The target is a DNA-binding transcriptional regulator of the Lrp family, or possibly one domain of it, and the binder is a nanobody.

Target sequence: MSDDAPDWTFKDRDTVILSELAADPQRSSRELTKILAEKHDIDVSHVTVSETIRRMREEGVFREAIVPNEKYYTFALFEFKFDPEHFADEWHDAMVSIRDDAHTLFYFLSDGEYQWKSVMMFESPEAQSKWIHEFYKHHGKVVSNLRNSAVHNVLKFRTDPELFERLGGE

Starting nanobody: EVQLVESGGGLVQPGGSLRLSCAASGYTLGLLMMGWYRQAPGKGREFVAAIELNGTQYYADSVKGRFTISRDNSKNTVYLQMNSLRAEDTAVYYCAAGDLPDGDGTYWGQGTQVTVSS

The target's site spans a loop (P84 to A88), a helix (W91 to R99) and a patch around L109 and W116. Numbering is sequential along each chain, not by an antibody scheme. All structures and outcomes here are computed, not measured. Every mutation is in the binder, and each variant is built on and compared with the template, the best design so far.

## Variant 1

Q: Binder A96 contacts target F87, D102 forms a salt bridge with target R99, and T106 meets target A88. True or false: A96S/D102R/T106I would favor binding.

A: False; predicted binding weakens. S96 keeps its contact and I106 adds target H92, but the salt bridge disappears and the pose shifts. Charge reversal is a plausible, unisolated cause.

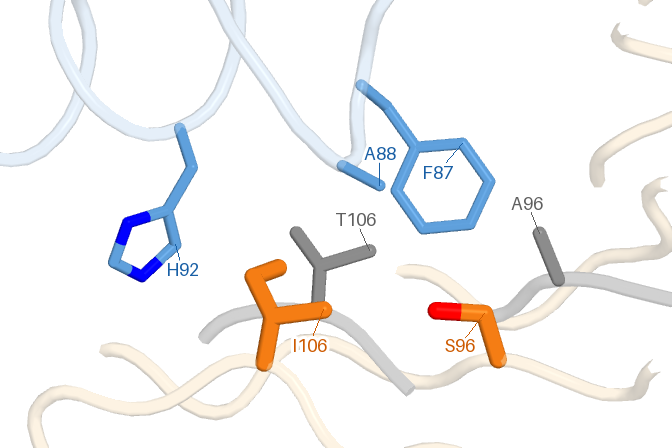
T106I and A96S near target F87, A88 and H92, with old side chains gray, new ones orange and target residues blue. Dashes in these pictures mark polar contacts in a single prediction; the text goes by what most predictions agree on, which may be fewer bonds.

## Variant 2

Q: Binder G103, in CDR3, grazes target H92. Is G103D harmful or helpful?

A: Harmful, as modelled. The aspartate only skims target H92 and R99, while binder Y58 loses its hydrogen bond to target Q115. The contacts offer no clear explanation.

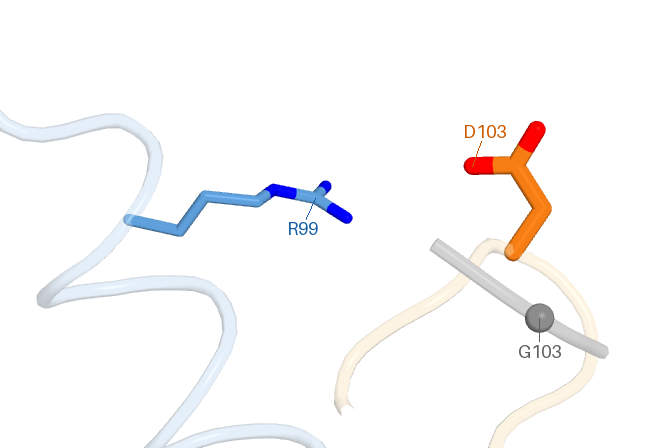
G103D near target R99.

## Variant 3

Q: Binder G98, also in CDR3, brushes target F87. What does G98L do to predicted affinity?

A: Raises it, and G98L enters the template. Leucine settles against target W91, H92 and M95, probably filling nonpolar space that glycine leaves empty.

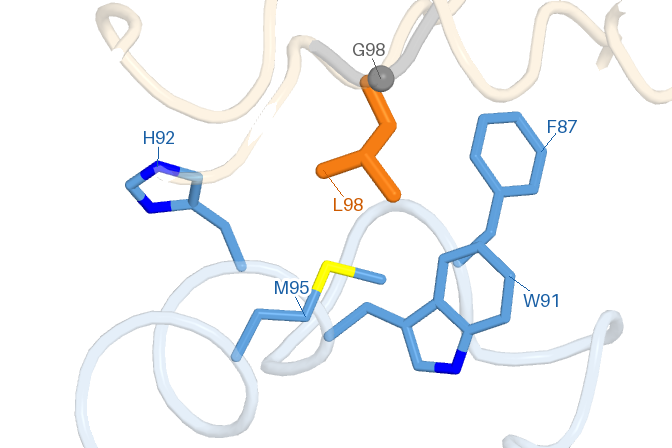
G98L with target F87, W91, H92 and M95.

## Variant 4

Q: Binder L32, in CDR1, contacts target M95 and W116, while L98 lies against the target helix. Does L32Y/L98K favor binding or disfavor it?

A: The prediction disfavors it. Y32 meets target W91 and W116, but K98 makes only glancing contacts, and binder D102 loses its salt bridge. Lysine's charge may suit this nonpolar spot poorly.

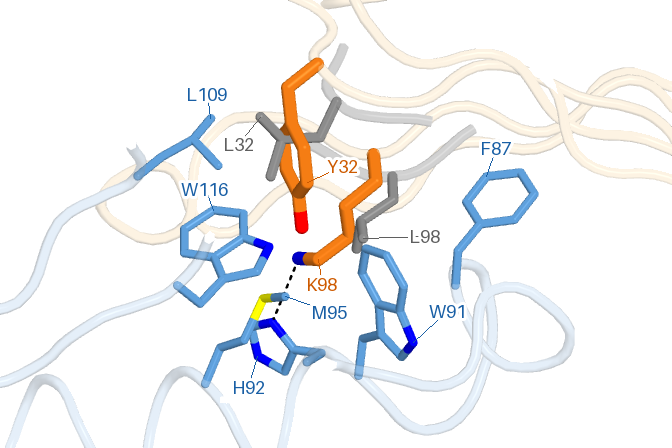
L32Y/L98K with target F87, W91, H92, M95, L109 and W116.

## Variant 5

Q: Binder D104, in CDR3, just reaches target H92. Does D104F affect binding?

A: It doesn't appear to in the model, so the template stands. The ring likewise only grazes that histidine, apparently finding nowhere to bury itself.

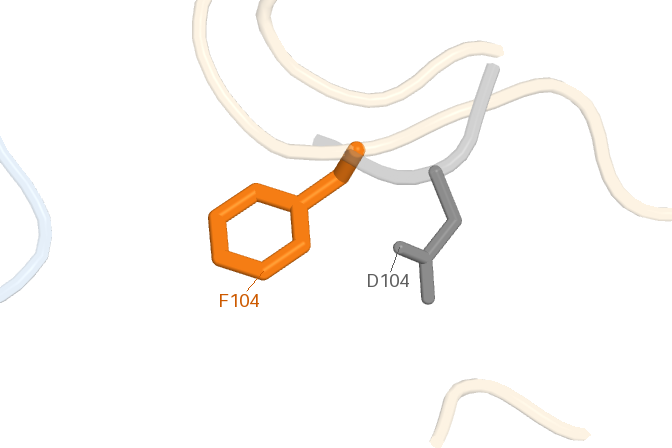
D104F, with no target residue close enough to be drawn.

## Variant 6

Q: Binder Y58, in CDR2, rests against target P84. Would Y58L be a step backward?

A: Yes, predicted binding worsens. Leucine still meets that proline, so the contacts leave the loss unexplained.

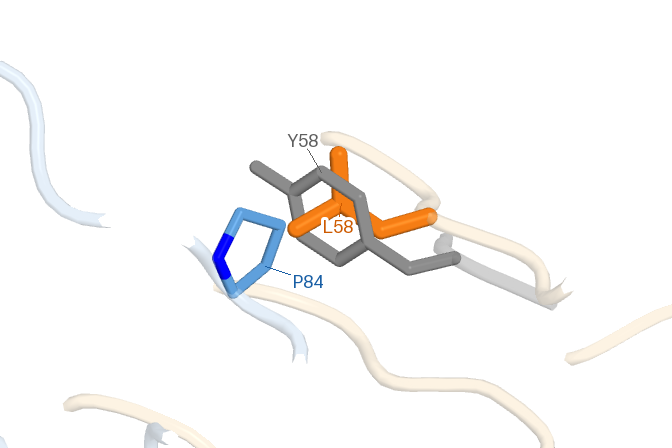
Y58L beside target P84.

## Variant 7

Q: Binder Y58 contacts target P84, L98 meets the target helix, and D99 grazes target H92. True or false: Y58P/L98F/D99L would favor binding.

A: False; predicted binding falls sharply. P58 keeps its contact, F98 meets target F87, A88 and W91, and L99 skims W91. The pose shifts, and binder Y37 trades hydrogen bonds to the target's E85 and F87 backbone for one to P84. That displacement may be costly, but no single mutation can be blamed.

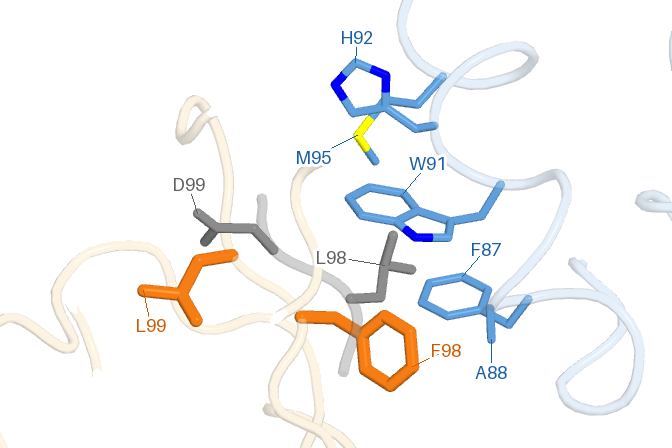
L98F and D99L with target F87, A88, W91, H92 and M95.

## Variant 8

Q: Binder M33 contacts target F87 and W91, Y58 meets target P84, and G105's backbone hydrogen-bonds to target H92. Is M33K/Y58H/G105Q harmful or helpful?

A: Very harmful, by prediction. The binder cannot be placed reliably, so its new contacts are unknown. Putting a charge against aromatic rings at position 33 is one possible cause.

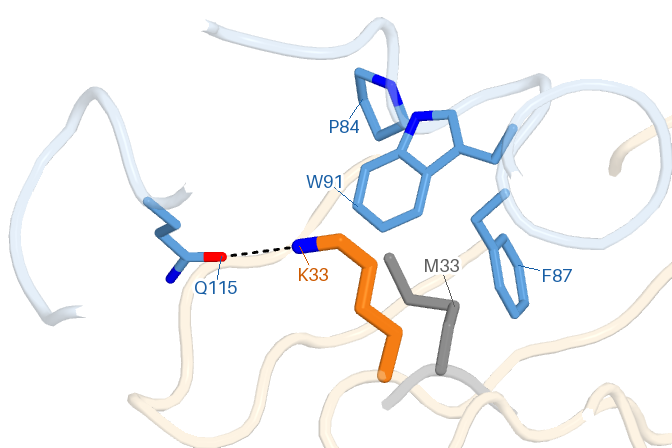
M33K with target P84, F87, W91 and Q115.

## Variant 9

Q: Binder Y58 contacts target P84, and A97 brushes target F87. What does Y58S/A97G do to predicted affinity?

A: Leaves it about unchanged, and the template stays. Both contacts persist, and binder M33 also reaches target P84, perhaps compensating. A ring at 58 thus seems dispensable in this combination.

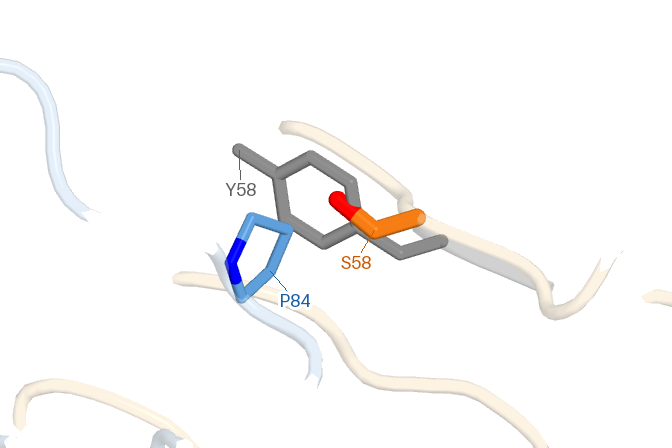
Y58S beside target P84.

## Variant 10

Q: Binder L32 contacts target M95 and W116, while G103 and D104 graze target H92. Does L32Y/G103D/D104F favor binding or disfavor it?

A: The prediction favors it, and all three enter the template. Y32 meets target L109 and W116, and D103's backbone hydrogen-bonds to target H92. F104 nestles among target M95, V96, R99, Y107 and W116, largely nonpolar surroundings that suit a ring. Neither G103D nor D104F helped alone on earlier templates, so the mutations may cooperate to reposition CDR3.

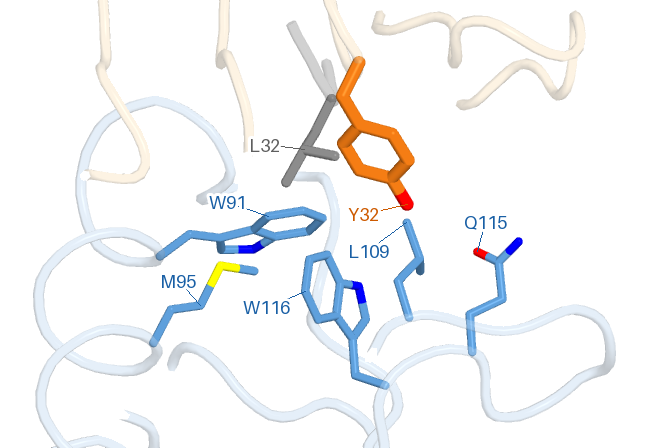
L32Y with target W91, M95, L109, Q115 and W116.

## Variant 11

Q: Binder G35, in CDR1, lightly touches target F87. Does G35D affect binding?

A: It seems to: predicted binding weakens greatly. Aspartate presses against target F87, and binder Y37 loses its contact with that residue and its hydrogen bonds to the target's E85 and F87 backbone. Added bulk and charge probably crowd the loop.

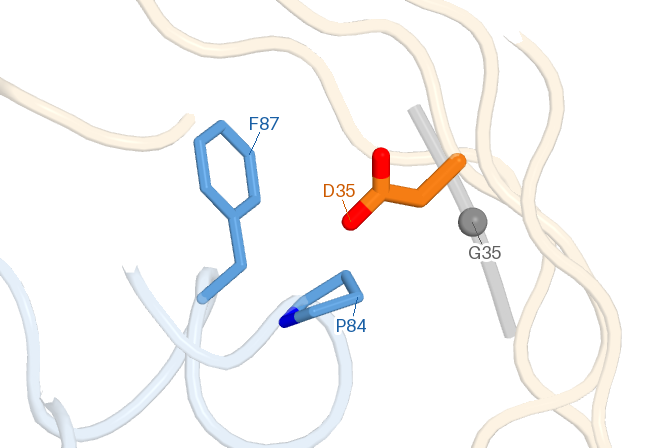
G35D with target P84 and F87.

## Variant 12

Q: Binder Y32 contacts target L109 and W116, D103's backbone hydrogen-bonds to target H92, and T106 meets target A88. Would Y32H/D103P/T106Y be a step backward?

A: Yes, predicted binding worsens. H32 loses target W116, P103 touches that tryptophan instead of bonding to H92, and Y106 adds target H92. Histidine's smaller ring or proline's rigid backbone could be responsible.

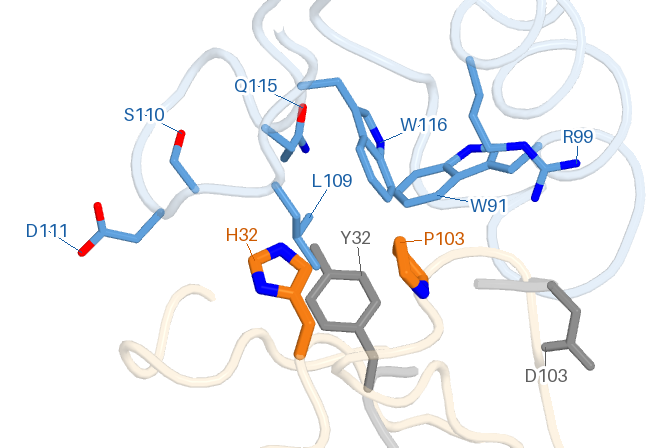
Y32H and D103P with target W91, R99, L109, Q115, W116 and neighbors.

## Variant 13

Q: Binder L100 contacts target L109 and W116, while G105 has no lasting contact. True or false: L100V/G105T would favor binding.

A: True, as computed; both join the template. V100 keeps leucine's partners and T105 skims target H92. Binder D103 gains a salt bridge with target R99, and Y32 a hydrogen bond to target Q115. The gain may therefore be indirect, through better seating of the loops.

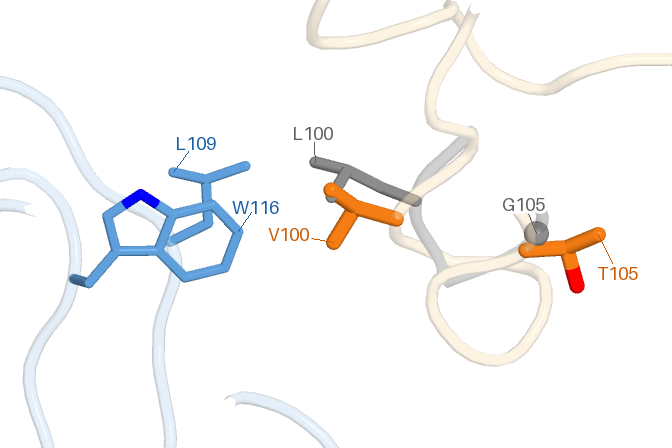
L100V and G105T, with target L109 and W116.

## Variant 14

Q: Binder L29 grazes target D4, G30 makes no stable contact, and T106 meets target A88. Is L29G/G30T/T106S harmful or helpful?

A: Neither; predicted binding is roughly level, and the template stays. G29 and T30 hold no contacts. S106 adds a hydrogen bond to target A88's backbone, without evident net benefit.

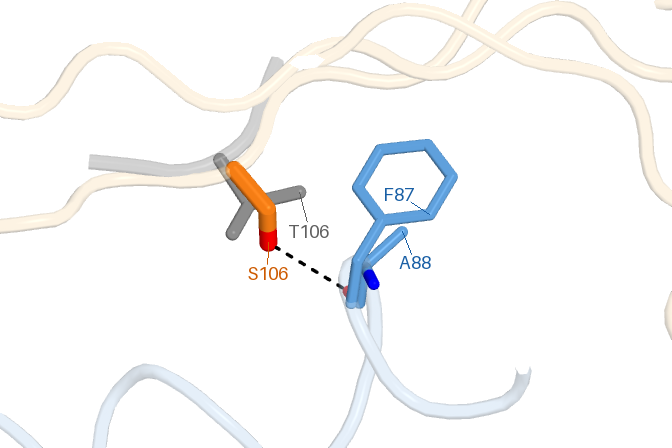
T106S with target F87 and A88.

## Variant 15

Q: Binder L29 grazes target D4, M34 brushes target F87, and T106 meets target A88. What does L29G/M34Q/T106S do to predicted affinity?

A: Leaves it about unchanged, so the template stands. G29 loses touch, Q34 still only skims target F87, and S106 forms the same hydrogen bond. Positions 29 and 34 seem to contribute little directly.

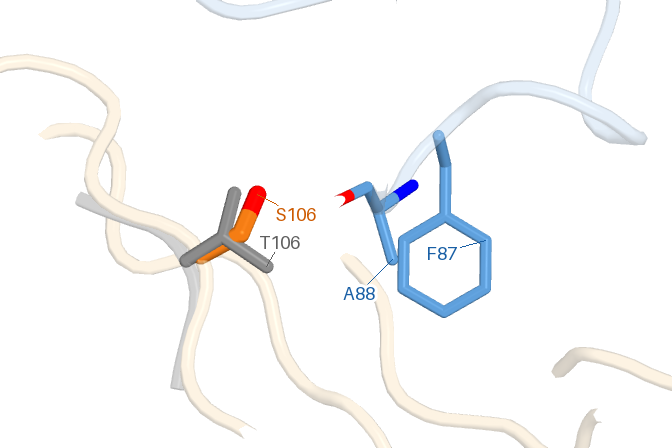
T106S beside target F87 and A88.

## What the target wants

The best design is variant 13, carrying L32Y/G98L/L100V/G103D/D104F/G105T. Its predicted binding is far better than the starting design's, with moderate confidence in the modelled interface.

Final sequence: EVQLVESGGGLVQPGGSLRLSCAASGYTLGLYMMGWYRQAPGKGREFVAAIELNGTQYYADSVKGRFTISRDNSKNTVYLQMNSLRAEDTAVYYCAALDVPDDFTTYWGQGTQVTVSS

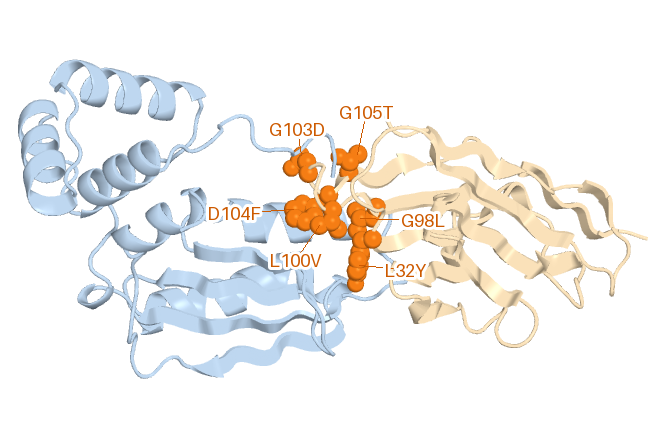
The final complex, with the target pale blue, the binder pale orange and side chains that differ from the start as orange spheres.

The predictions favor a nonpolar cradle for target F87, formed by binder M33, Y37, F47, A50 and A96, with Y37 hydrogen-bonding to the loop's backbone and glycine at 35 leaving room. They favor leucine at binder 98 against target F87 and W91. They also favor, in combination, Y32 and V100 against target L109 and W116, F104 against the helix and W116, and an acidic D103 facing target R99.

They argue against aspartate at binder 35 and leucine at 58. More tentatively, since these came with other mutations, they disfavor lysine at 33 or 98, arginine at 102, and proline at 58 or 103.